Designing an antibody against a YcxB-like protein

The target is a YcxB-like protein domain-containing protein: MTKINWGKGGSFNHGRVEGTDYRCERYAIGDKDNKEYWYMLADNHLTYLCAKGPFSTVEERDQHIIKEVEKRHESTNHR

The starting antibody Fv, numbered sequentially along each chain: VH: DVQLVESGGGLVQPGGSLRLSCTVSGITISNHAMTWVRQAPGKGLEYIGYIILDRAKDYADSVKGRFTISKDTSKNTVYLQMNSLRAEDTAVYYCARGGVLGRYLDLWGQGTLVTVSS VL: DIQMTQSPSTLSASVGDRVTITCQSSQNEDDELDVSWYQQKPGKAPKLLIYWADTLESGVPSRFSGSGSGTEFTLTISSLQPDDFATYYCAGSYNPYRITFGQGTKLEIK

Folding the sequences together gives this model.
């Protein structure tokens, strides 16, 4: 199962996509009542791939990360 | 060979304006957070603002409304437009690149001195 | 906005000493911190040492280490070398890329 392993203690916004070479960053923009959720995606060498958003919920953003990584991971494996 | 080079510093009177440039060579900046940080003589580092992609900018409260960050991707250059300058704006101004996936500054320019004095 | 409070402001030490510099965040309850550490020598730009609280930047000697829990973060130099006498800054970031620097710690030769 594809999971995102988020950081703790001063690296909270950095994630490693389990079982892949992909890394991500999460962030939010806006007030407490009107937050928009975003992410950035990179490879293991920290080569920038994309930034996506806005999402209305953390769950939507996180699911989008997983789908995007799965798509790219399949493409790399067919080489 | 990667370099960030600030330019445009100098002496300016209070109330005046100045535009700083940060020219980047050896890498692209289009997908990095580009950040301005200043340091008054003998003092610590002070965040000024950032620009990332075309969508997000931020400014420290001390400069909001007076300073504007912009970039020209075709020239691989970031700008800091400083208006309504005050004596307290006297500092060395650094540009710095945010790491990919990073809220940290992994490359710094040499800085350019701005002196605001009558 | 968060505040990053560094201690001590000045530290005198000898080559070979183990030194620890502390950085305390004022904390936010909705967004957690990303923490980084910088070294600056007189007349030079700062240089990144540590990012994500405990990750060494490429080319930084392994005698440097970072750690942290909750709102308290530390930079440790396990055996001080002559090249390590400098000013050190912590930085905290939370929104989306705004950075707050600590006031700095000047590490001086004893």
């Amino acid at each position: 199962m594809t999971k995102i392993n988020w950081g703790k203690g001063g690296s909270f916004n950095h994630g490693r996509v389990e079982g892949t070479d992909y890394r991500c960053e999460r962030y939010a923009i806006g007030d407490k009542d009107n937050k928009e959720y975003w992410y950035m995606l990179a490879d293991n060498h920290l080569t920038y791939l994309c930034a996506k958003g806005p999402f209305s919920t953390v769950e939507e953003r996180d699911q989008h990360i997983i789908k995007e990584v799965e798509k790219r991971h399949e493409s790399t494996n067919h080489r | 060979d990667v370099q960030l080079v600030e330019s445009g510093g100098g002496l300016v009177q209070p109330g005046g304006s100045l535009r700083l440039s940060c020219t980047v060579s050896g890498i692209t900046i289009s997908n990095h957070a580009m950040t301005w940080v200043r340091q008054a003589p003998g003092k610590g580092l002070e965040y000024i603002g950032y620009i990332i992609l075309d969508r997000a900018k931020d400014y420290a409260d001390s400069v909001k409304g007076r300073f504007t960050i912009s970039k020209d991707t075709s020239k691989n250059t970031v700008y800091l437009q400083m208006n309504s300058l005050r004596a307290e704006d006297t500092a060395v101004y650094y540009c710095a690149r945010g790491g990919v996936l990073g809220r940290y500054l992994d490359l710094w320019g040499q800085g350019t001195l701005v002196t605001v004095s009558s | 906005d968060i505040q990053m409070t560094q201690s001590p402001s000045t530290l005198s030490a000898s080559v070979g000493d183990r030194v620890t510099i502390t950085c305390q965040s004022s904390q936010n309850e909705d967004d957690e911190l990303d923490v980084s550490w910088y070294q600056q020598k007189p007349g030079k730009a700062p240089k990144l040492l540590i990012y994500w609280a405990d990750t060494l930047e490429s080319g930084v000697p392994s005698r440097f280490s970072g750690s942290g829990s909750g709102t308290e973060f530390t930079l440790t130099i396990s055996s001080l070398q002559p090249d390590d006498f400098a000013t050190y800054y912590c930085a905290g970031s939370y929104n989306p890329y705004r950075i707050t620097f600590g006031q700095g710690t000047k590490l001086e030769i004893k």

All structures and binding effects here are computed, not measured.

What is the expected effect of heavy-chain R103D + Y104W + light-chain W52H? R103 forms a salt bridge with target E25 and hydrogen-bonds to target R26's backbone, Y104 grazes target L46, and W52 lies against target S11 and H14. Binding is expected to diminish, so the starting antibody remains the working design. No reliable pose emerges. Placing an acid beside E25 may contribute, though the mutations cannot be separated.

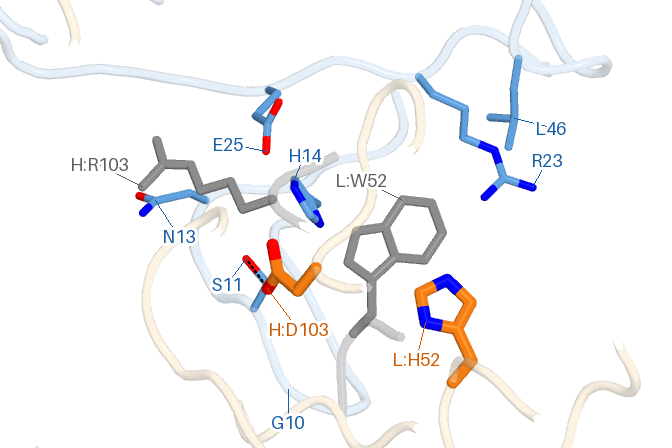
Heavy-chain R103D and light-chain W52H near target N13, H14 and E25, with old side chains gray, new ones orange and target residues blue. These views use one predicted model apiece and draw its polar contacts as dashes; the text counts only contacts that most of the models share.

Would heavy-chain L101D + light-chain D30Y + W52T compromise the hold? L101 nestles among target R23, C24, E25, M40, A42 and L46, D30 brushes target K32, and W52 meets target S11 and H14. Yes, severely, by prediction, and the candidate is dropped. Its placement is uncertain, but a charge in L101's partly hydrophobic pocket could be costly.

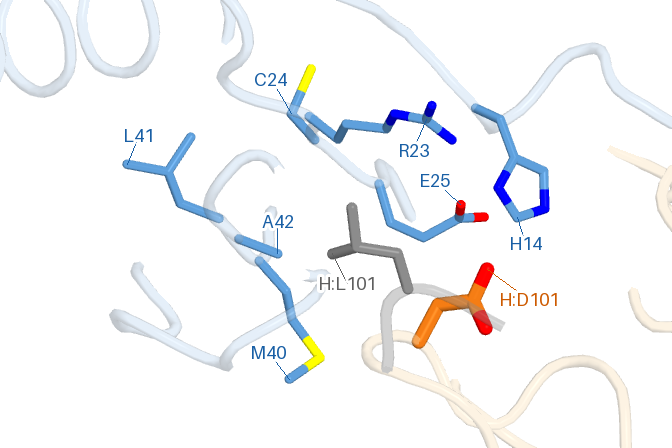
Heavy-chain L101D among target R23, E25, M40 and A42.

Does heavy-chain L101Y + light-chain D34T + Y97F strengthen, weaken or preserve binding? L101 occupies that pocket, D34 hydrogen-bonds to the backbone of target F12 and N13, and Y97 hydrogen-bonds to target E25. The estimate is weaker binding, so none is kept. Without a dependable pose, crowding and lost hydrogen bonds are only possible explanations.

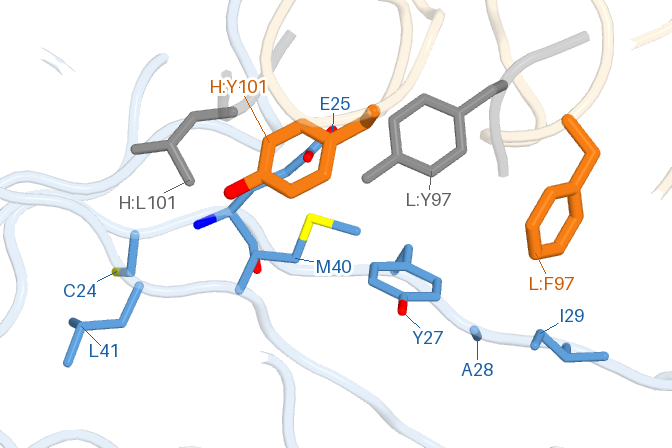
Heavy-chain L101Y and light-chain Y97F, laid onto the earlier pose, near target E25, Y27 and M40.

If we make heavy-chain Y50M + light-chain L33I + V35L, do we lose affinity? Y50 has no lasting target contact, while L33 and V35 form backbone hydrogen bonds with target G10. No, predicted affinity rises, and this becomes the working design. The G10 bonds persist, I33 adds one to target S11, light-chain S69 reaches target G9, and light-chain Y97 meets target I29, although heavy-chain R103 loses its salt bridge. The light-chain loop may sit better, but no single mutation can be credited.

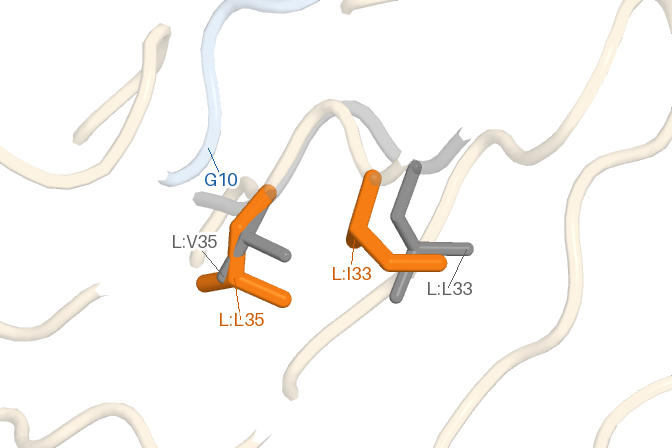
Light-chain L33I and V35L beside target G10.

What should light-chain D31E + Y97F do? D31 skims target G9 and F12, and Y97 rests on target I29. Little effect on binding is expected, and the working design stands. E31 makes no steady contact, while F97 lies against target Y27 and I29, suggesting that the hydroxyl is dispensable here.

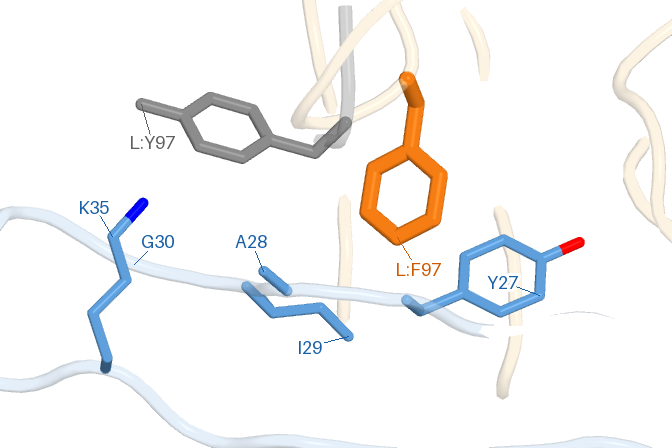
Light-chain Y97F near target Y27 and I29.

Is heavy-chain H32I + light-chain D34Y likely to loosen the grip? H32 has no regular target partner, whereas D34 hydrogen-bonds to target N13 and the F12–N13 backbone. Yes, the modelled grip is far weaker, and both are discarded. No trustworthy pose results, but a bulky ring probably cannot reproduce aspartate's close polar fit.

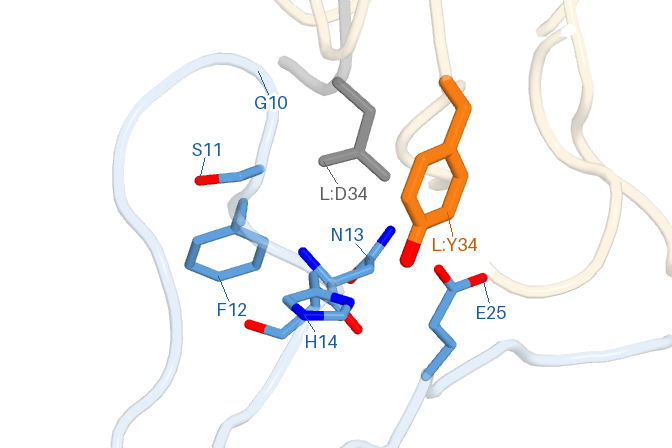
Light-chain D34Y near target S11, F12 and N13.

What is the best estimate for heavy-chain A56I + L101D + light-chain L35I? A56 touches target I29, L101 fills its pocket, and L35 pairs with target G10's backbone. Binding weakens by this estimate, so the working design is unchanged. I56 adds target W38 and I35 keeps the G10 bond. D101 makes a backbone hydrogen bond to target Y27, but loses most of the pocket contacts and sits near the like charge of target E25, a plausible cause.

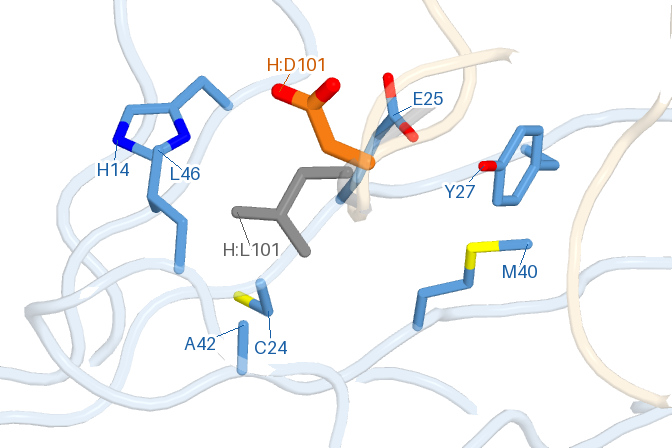
Heavy-chain L101D near target E25, Y27 and M40.

Does heavy-chain L101E + light-chain D34N + Y97H cost affinity? L101 sits beside target E25 and M40, D34 holds target F12 and N13, and Y97 touches target I29. Yes, predicted affinity falls sharply, and the candidate is set aside. The pose is unresolved, though repulsion between E101 and target E25 would be consistent with the aspartate candidates.

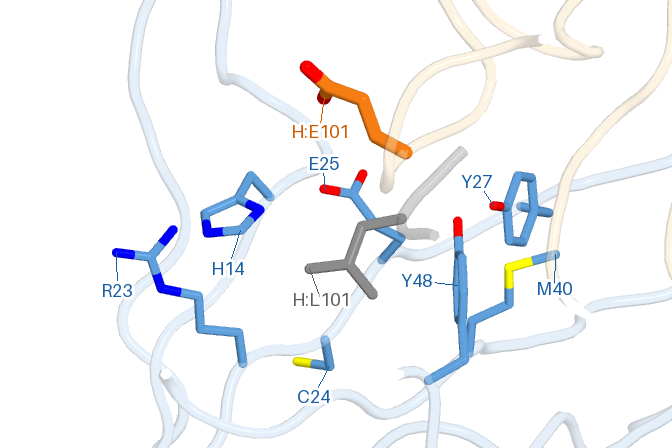
Heavy-chain L101E near target R23, E25 and M40.

How should light-chain D34K alone affect binding? D34 hydrogen-bonds to target F12 and N13 but lies close to the like-charged target E25. Binding is expected to decline, so aspartate stays. The antibody adopts a different pose, with K34 against target N13, E25 and Y27 and bonded to target R26's backbone. Aspartate's hydrogen bonds apparently matter more than relieving the repulsion.

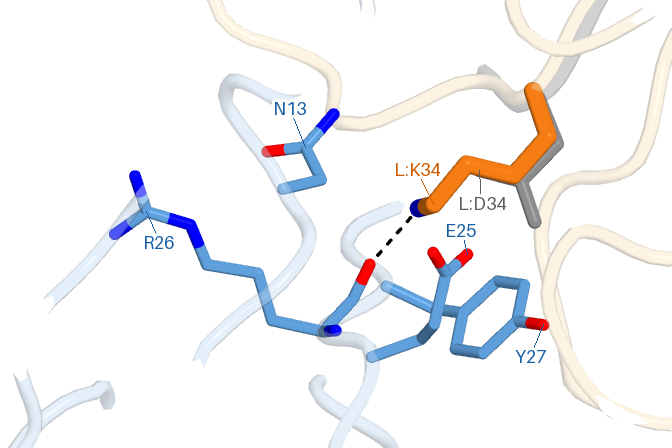
Light-chain D34K near target N13, E25, R26 and Y27, with the old binder laid onto the new pose.

Would heavy-chain L101F + light-chain D31V + D34Q undermine the hold? L101 spans the pocket from target R23 to L46, D31 grazes target G9 and F12, and D34 grips target F12 and N13. Yes, the computed hold loosens, and none carries forward. The pose shifts: F101 gains target L41 but loses R23 and L46, V31 has no stable contact, and Q34 bonds to target E25 instead. Losing the F12–N13 anchor may again be responsible.

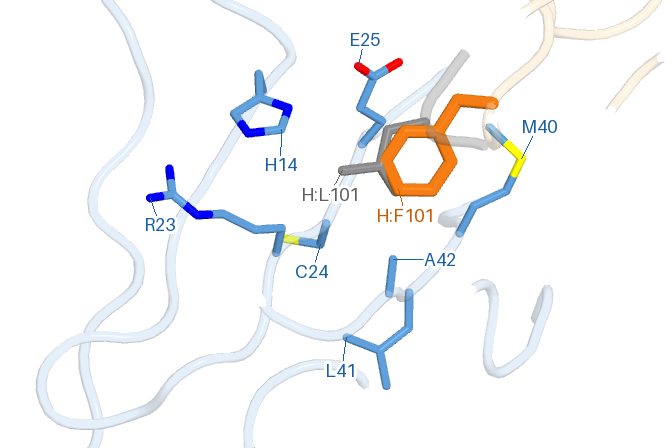
Heavy-chain L101F among target C24, E25, M40 and L41.

Is binding stronger, weaker or preserved with heavy-chain R55G + light-chain Y97L? R55 forms a salt bridge with target E36 and touches target W38 and P54, while Y97 contacts target I29. It is roughly preserved by this estimate, and the working design stays. G55 loses those contacts, while L97 meets target Y27 and pairs with target A28's backbone. Either R55 contributes little or gains elsewhere offset its loss.

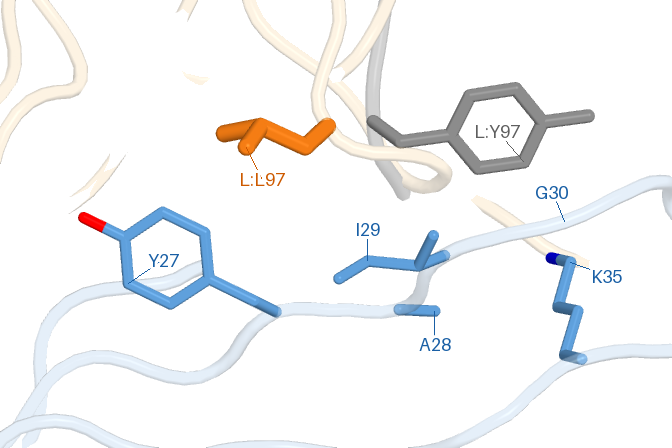
Light-chain Y97L near target Y27, A28 and I29.

Do we give up affinity with heavy-chain A33S + light-chain D31L? A33 makes no consistent target contact, and D31 only brushes target G9 and F12. No, predicted affinity is about level, and neither is adopted. Neither new residue engages the target steadily, which probably explains the indifference.

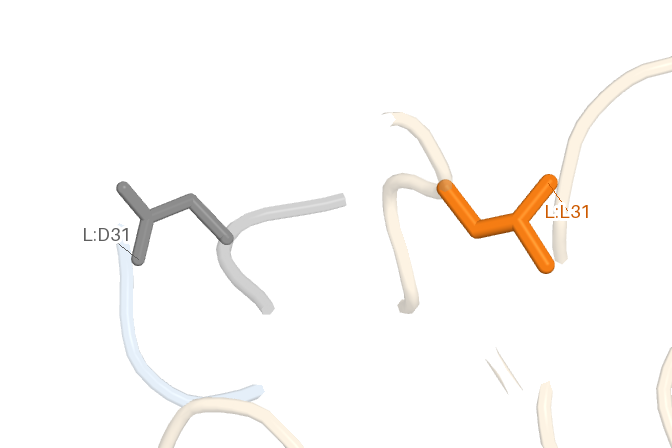
Light-chain D31L, with the old binder laid onto the new pose and no target residue close enough to draw.

What effect is expected from heavy-chain L101V? L101 contacts target R23, C24, E25, M40, A42 and L46. Binding is expected to improve, making this the working design. V101 gives up L46 but adds target H14 and L41, with a backbone hydrogen bond to H14. Heavy-chain R103 regains its salt bridge with target E25, and both it and light-chain N95 bond to target N13. The smaller hydrophobic side chain may let the loop settle closer.

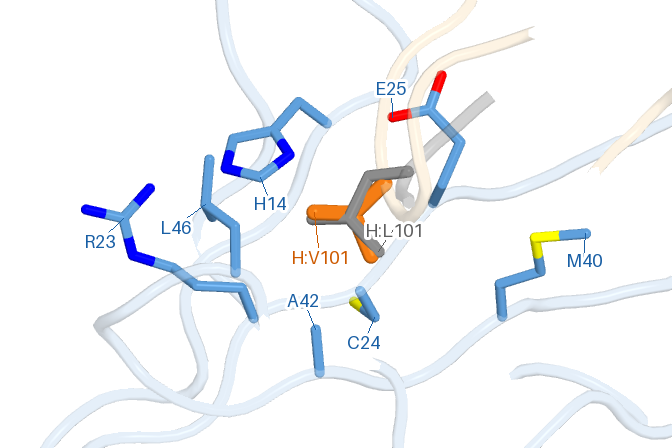
Heavy-chain L101V among target H14, R23, E25 and M40.

Might heavy-chain A33V + G98Q compromise the hold? A33 now just reaches target M40, and G98 has no steady contact. No, the hold is predicted to tighten, and both join the working design. V33 presses against target Y27 and Q98 hydrogen-bonds to it. Heavy-chain I52 gains target I29 and W38, while heavy-chain R103 loses its Y27 contact and N13 bond. Pairing nonpolar and polar partners probably suits the tyrosine, though their separate shares are unknown.

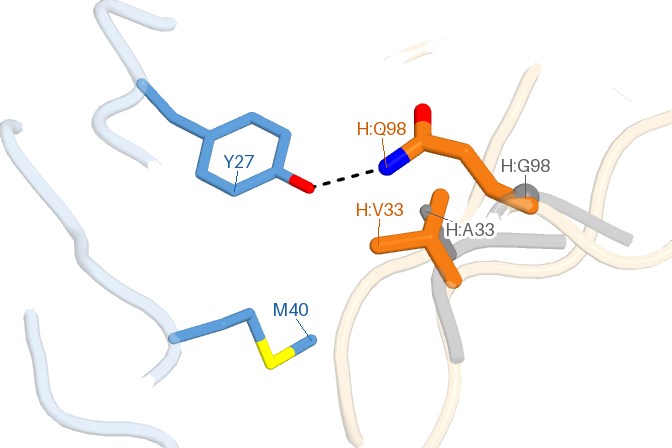
Heavy-chain A33V and G98Q near target Y27 and M40.

Does heavy-chain I52A strengthen, weaken or preserve binding? I52 lies against target Y27, I29 and W38. The estimate is essentially unchanged, so isoleucine stays. A52 merely grazes target M40, but heavy-chain Q98 gains a bond to target E25 and heavy-chain V100 touches target L46, which may compensate.

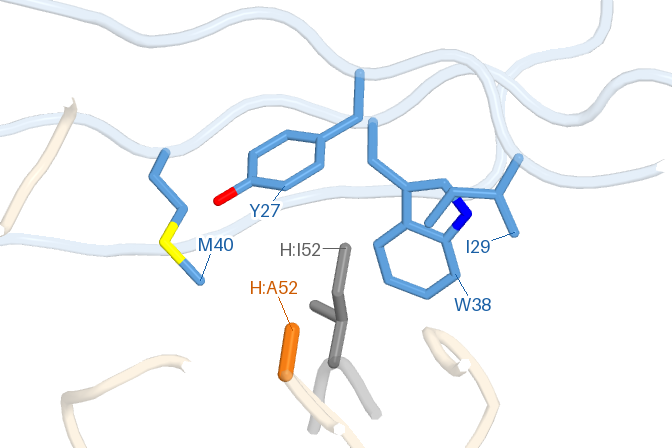
Heavy-chain I52A near target Y27, I29, W38 and M40.

The best design carries heavy-chain A33V + Y50M + G98Q + L101V and light-chain L33I + V35L. It is predicted to bind far better than the start, with a confidently modelled interface: VH: DVQLVESGGGLVQPGGSLRLSCTVSGITISNHVMTWVRQAPGKGLEYIGMIILDRAKDYADSVKGRFTISKDTSKNTVYLQMNSLRAEDTAVYYCARQGVVGRYLDLWGQGTLVTVSS VL: DIQMTQSPSTLSASVGDRVTITCQSSQNEDDEIDLSWYQQKPGKAPKLLIYWADTLESGVPSRFSGSGSGTEFTLTISSLQPDDFATYYCAGSYNPYRITFGQGTKLEIK

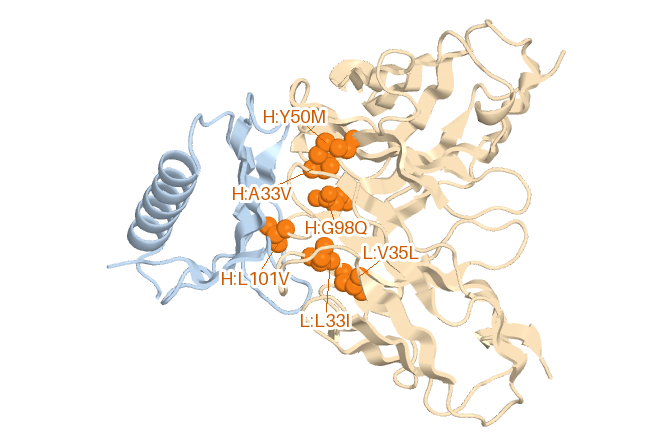
The final complex, with the target pale blue, the binder pale orange and side chains that differ from the start as orange spheres.

What does this target want from a binder? The predictions favor a compact hydrophobic residue, valine, at heavy-chain 101, in the pocket around target C24, M40 and A42. They favor heavy-chain V33 and Q98 together against target Y27, and retain heavy-chain R103 opposite target E25. In the light chain, they favor aspartate at 34 for hydrogen bonding to target F12 and N13, flanked by I33 and L35, whose backbones pair with target G10. Light-chain 31 and 97 and heavy-chain 52 and 55 appear more forgiving.

The predictions argue against replacing light-chain D34, even with a positive charge. Candidates with acids or aromatic rings at heavy-chain 101, an acid at heavy-chain 103, or a smaller residue for light-chain W52 also fare worse, although each carries other mutations that may share the blame.